Editing a minibinder against an archaeal winged helix protein

The target is a winged helix-turn-helix domain-containing protein from Archaea, and the sequence used here may be just one domain of it.

Target sequence: MTEELVGYISGNRKREQIIQALSNGALEMSKIAKMARMPKRLAIKLLEDLERKELVKADGETYSLTETGIEIENRIRGM

Starting design, an 87-residue minibinder: MTEQEYALELMRELFEDYTVEHTETFEADGYNVYVFRMVDLDDGDTRYQVGIVVGGEIYFVAADPVTPALRDELFNAALAEAEEAQQ

This is the structural model for those sequences.
Amino acid sequence: MTEELVGYISGNRKREQIIQALSNGALEMSKIAKMARMPKRLAIKLLEDLERKELVKADGETYSLTETGIEIENRIRGM
Amino acid sequence: MTEQEYALELMRELFEDYTVEHTETFEADGYNVYVFRMVDLDDGDTRYQVGIVVGGEIYFVAADPVTPALRDELFNAALAEAEEAQQ
Repeated sequence: MTEELVGYISGNRKREQIIQALSNGALEMSKIAKMARMPKRLAIKLLEDLERKELVKADGETYSLTETGIEIENRIRGM
Repeated sequence: MTEQEYALELMRELFEDYTVEHTETFEADGYNVYVFRMVDLDDGDTRYQVGIVVGGEIYFVAADPVTPALRDELFNAALAEAEEAQQ
């Protein structure tokens, strides 16, 4: 599970960029898209995918890393 | 429409909050690799993307900056995006 999630994130630059953007706290979707340098519609799609993997969570109009998301980000940053 | 013009049209459609201009093309592994300069309409920040067209779709990665020394890395990253999408 954890190794599979590390591969899922580290194997795709765009998923990794979203995780990294959230590493310092919750952000609204438009800010995530700007920080990750991707189109808004793509960021929405990837955030939905990351939510399904329980790596991010939405709270109102912001997104943040879950505890699992933080663990994965820490593992990738240590690589 | 040339592939270059098509690629620019696709990038402009995707990046609605930026001005997007094609600034350079280089060749790698039989692909035309397009460099786009983008200016954020909200804050005026300048960013770059490198993209390729595969199967009528554009695949791209953020770059900052795009230099000859980084061409292979940026091309391979964009190609990886295209290859993952085909899986």

The site is rich in positive charge. One stretch of the target presents N12, R13, K14 and R15, while another presents K34, R37 and K40 around the nonpolar loop residues M38 and P39. Every structure here is modelled, and every verdict on binding is a computed prediction, not a measurement.

Each trial edits the working design, meaning the best binder so far. Edited positions always belong to the binder.

Trial 1: What does E9R do? Prediction: binding stays about the same. Neither side chain at this spot in the first helix keeps a contact with the target, and the edit is set aside.

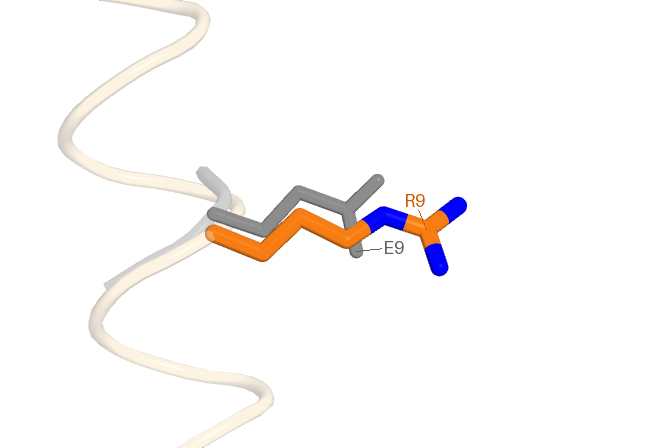
E9R, with no target residue near enough to draw; close-ups show the old side chain in gray, the new one in orange and target residues in blue. Each close-up shows one of several predicted models, with close polar atoms joined by dashes; the description keeps to bonds found in a majority of the models.

Trial 2: How does Q49E fare? Prediction: the variant binds worse. The binder's Q49, on the third strand, hydrogen bonds to the backbone of target R37, whereas the glutamate variant has no reliable pose. Glutamine's amide can donate a hydrogen bond and a charged glutamate cannot, which may explain the loss.

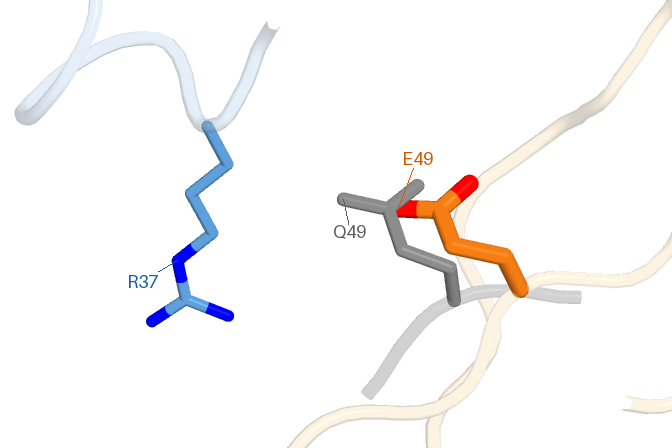
Q49E beside target R37.

Trial 3: What about E81P? Prediction: binding is far worse. In the binder's second helix, E81 forms a salt bridge with target K14. With proline, the binder cannot be placed confidently. Proline removes the charge and tends to disrupt helices, so both effects may contribute.

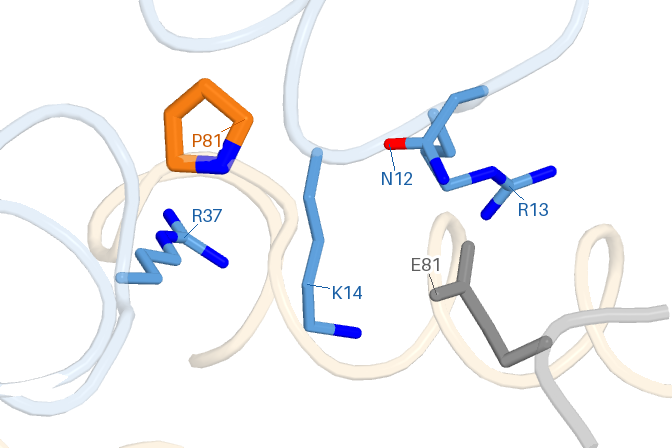
E81P, laid onto the earlier design's pose, with target N12, R13, K14 and R37.

Trial 4: What comes of E73F/E81D? Prediction: there is little change in binding. In the second helix, F73 rests against target R13, which glutamate only grazed. The shorter D81 keeps the salt bridge to target K14 and adds a hydrogen bond to target N12, while binder D42 loses its bridge to target K34. Gains and losses may cancel, and neither edit is kept.

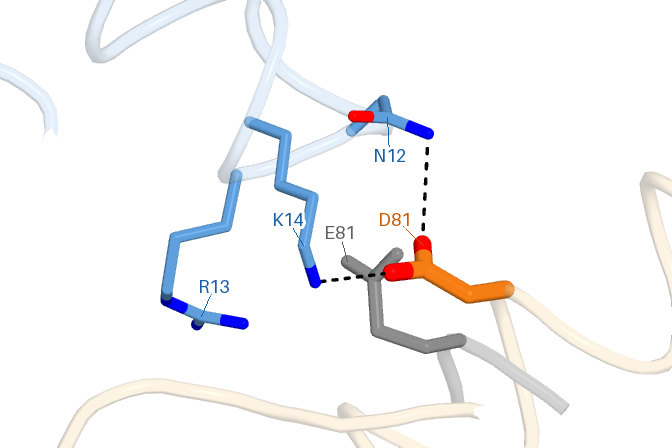
E81D with target N12, R13 and K14.

Trial 5: What happens with F15V? Prediction: this design binds far worse. From a binder loop, F15 lies against target M38 and P39. The valine variant finds no convincing pose, plausibly because its short side chain cannot cover that nonpolar patch.

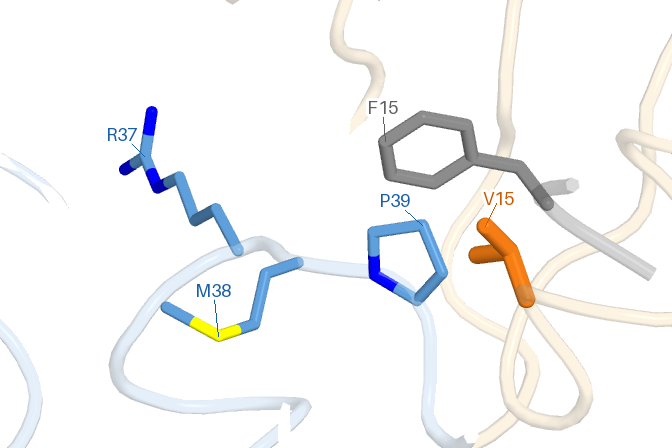
F15V with target R37, M38 and P39.

Trial 6: And F15Y? Prediction: it binds worse than the working design. Tyrosine retains the ring that meets target M38 and P39, yet the binder's placement becomes uncertain. The added hydroxyl may be too polar or too bulky here.

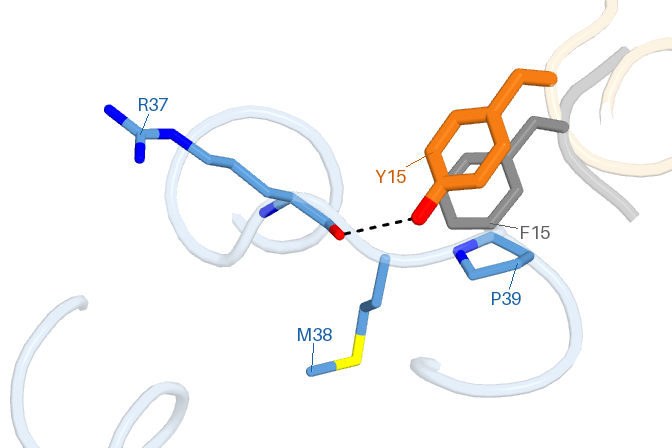
F15Y with target R37, M38 and P39.

Trial 7: Where does E84R lead? Prediction: binding gets worse. Near the end of the second helix, binder E84 touches and hydrogen bonds to target N12 and pairs with the charge of target R15. Arginine leaves no dependable pose, perhaps because it brings positive charge to an already positive patch.

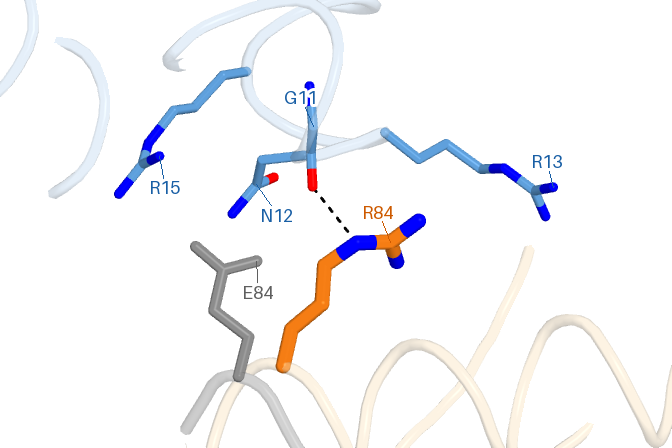
E84R with target G11, N12, R13 and R15.

Trial 8: How does D64F compare? Prediction: the result is a worse binder. The binder's loop residue D64 makes a salt bridge with target R37. Phenylalanine cannot supply that attraction, which may be why the modelled complex becomes uncertain.

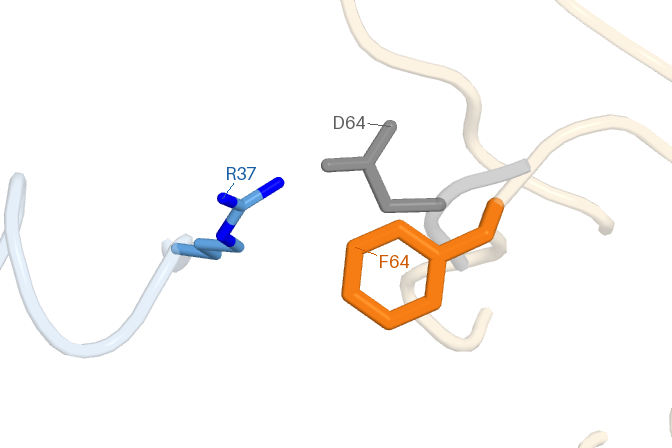
D64F beside target R37.

Trial 9: What is the effect of T46A? Prediction: binding is essentially unchanged. This third-strand position has no lasting target contact before or after. Binder D42 again loses its bridge to target K34, suggesting that this pairing is dispensable. The edit is not kept.

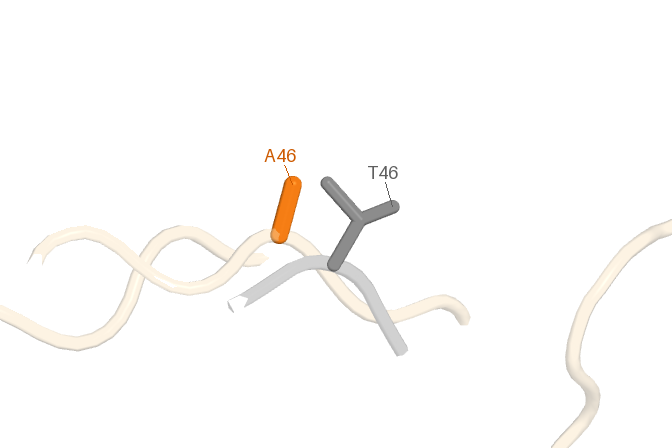
T46A, with no target residue near enough to draw.

Trial 10: What does F60Y/E84Q do? Prediction: it binds about as well as the working design. On the fourth strand, Y60 behaves like phenylalanine, keeping a backbone hydrogen bond to target K14 and lying against target K14 and P39. Binder Q84 gives up the bond to target N12 and the bridge to target R15, and only brushes target G11, N12 and R13. Either those losses cost little or tyrosine offsets them. Neither edit carries forward.

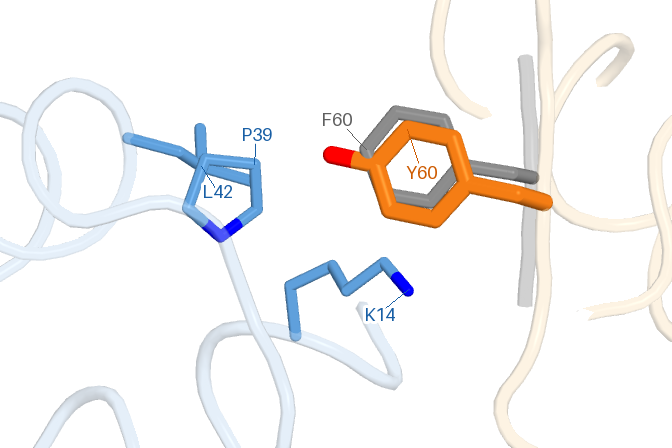
F60Y with target K14, P39 and L42.

Trial 11: What about Q49L/A62W? Prediction: the pair makes binding worse. Both original residues meet target R37, Q49 by a hydrogen bond and A62 by close contact from the fourth strand. The variant has no trustworthy pose. Leucine cannot make that bond and tryptophan may crowd the site, but their effects cannot be separated.

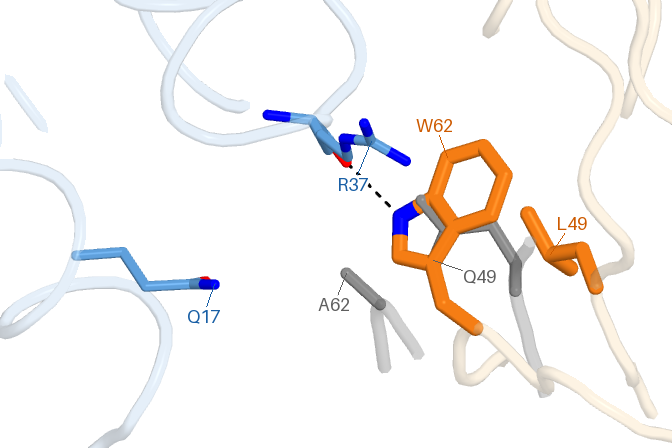
Q49L/A62W with target Q17 and R37.

Trial 12: How does A77I fare? Prediction: the variant binds far better. Alanine in the second helix scarcely reaches target R13, while isoleucine settles against it. Arginine has a hydrocarbon stem beneath its charged tip, and the larger nonpolar side chain probably covers more of it. A77I becomes the first edit to enter the working design.

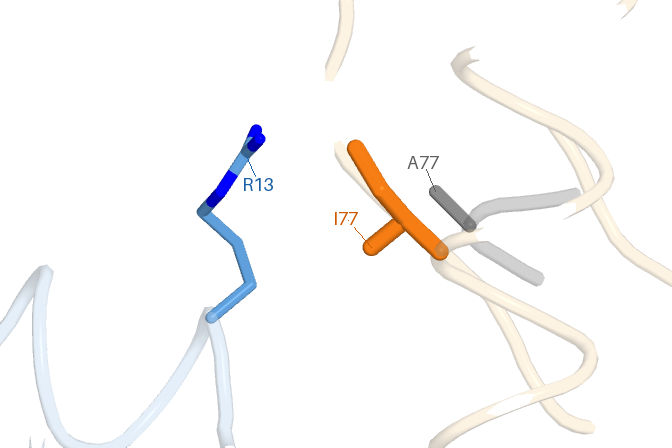
A77I beside target R13.

Trial 13: What happens with A62Q? Prediction: binding is far worse. Alanine sits against target R37, and with glutamine the binder has no clear placement. Together with the tryptophan variant, this suggests there is room only for a small side chain.

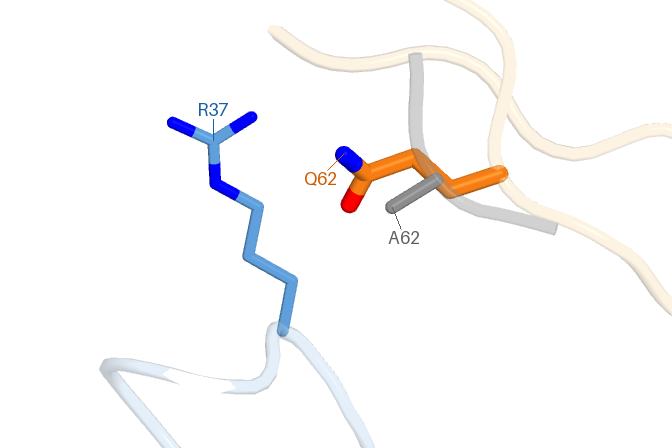
A62Q beside target R37.

Trial 14: What comes of E9R/P65E? Prediction: this design binds worse. Neither helix position 9 nor loop position 65 holds a target contact, before or after. Elsewhere, binder E81 trades its salt bridge with target K14 for a hydrogen bond to target N12. That may matter, but the contacts do not show how the edits bring it about.

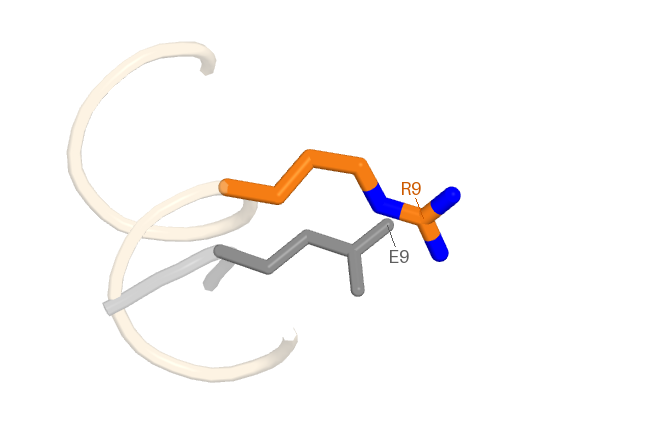
E9R, with no target residue near enough to draw.

Trial 15: Where does T19E/R47F lead? Prediction: binding is far better. On the third strand, binder R47 lies against target R37, putting two positive charges close together. Phenylalanine keeps the contact without the repulsion, and binder D45 gains salt bridges to target K34 and R37. Position 19, on the first strand, has no stable target contact in either form. Relief of the charge clash is a plausible explanation, though neither edit is tested alone. Both join the working design.

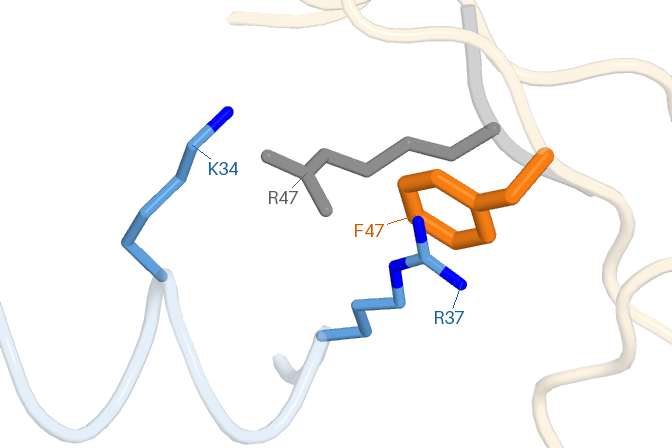
R47F with target K34 and R37.

Trial 16: How does D40E/E81Q compare? Prediction: it binds far worse. On the second strand, E40 keeps the salt bridge to target K34 and now also rests against it, but binder D45 loses its own bridge to that lysine. Binder Q81 still lies along target K14, with a hydrogen bond in place of the salt bridge. Either lost charge pair could contribute.

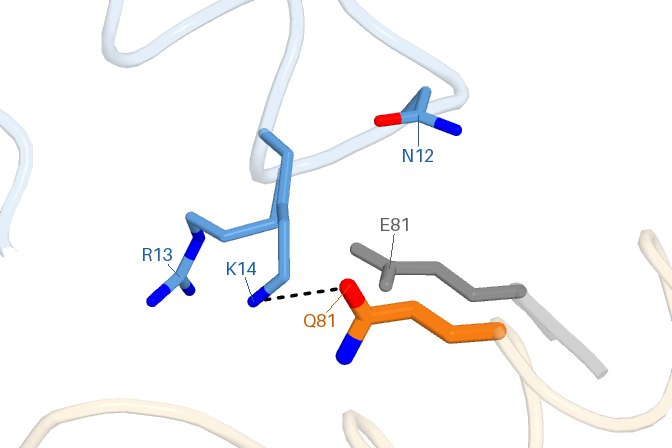
E81Q with target N12, R13 and K14.

Trial 17: What does F15L/E84S do? Prediction: the result is a far worse binder. The edits remove the ring that covers target M38 and P39 and the acid that engages target N12 and R15, and no reliable pose emerges. The earlier F15 variants make the ring's loss a likely factor, though serine may add to the cost.

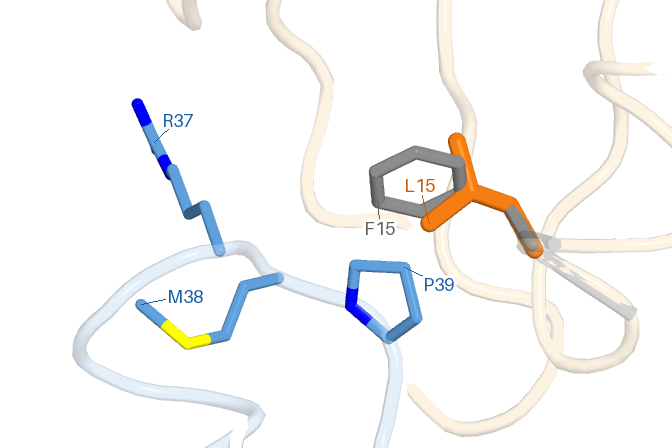
F15L with target R37, M38 and P39.

The best design overall carries T19E/R47F/A77I and is predicted to bind far better than the start, with a confidently modelled interface.

Final sequence: MTEQEYALELMRELFEDYEVEHTETFEADGYNVYVFRMVDLDDGDTFYQVGIVVGGEIYFVAADPVTPALRDELFNIALAEAEEAQQ

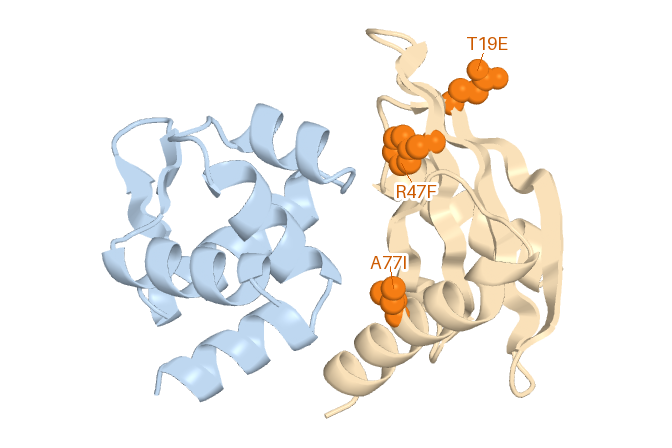
The final complex, with the target in pale blue, the binder in pale orange and the side chains of T19E/R47F/A77I as orange spheres.

The predictions favor a binder that combines close nonpolar contacts with acids facing the target's positive charges. Binder F15 covers target M38 and P39, with binder L14 and F60 also meeting that proline. Phenylalanine is the preferred residue among those tried at 15, while tyrosine appears tolerable at 60. Against target R13, isoleucine at 77 is strongly favored over alanine. Around target R37, the favored arrangement is a small A62, a hydrogen-bonding Q49 and an uncharged F47, the last tested only alongside E19.

Among the binder's acids, D40, D43 and D45 pair with target K34, D45 also reaches target R37, and D17 meets target K40. An acid at 81 is favored for target K14. Binder E84 pairs with target R15, although glutamine is tolerated there alongside Y60. The predictions argue against positive charge facing the target's arginines, proline at 81, larger side chains at 62, phenylalanine at 64, and giving up either the amide at 49 or the plain aromatic ring at 15.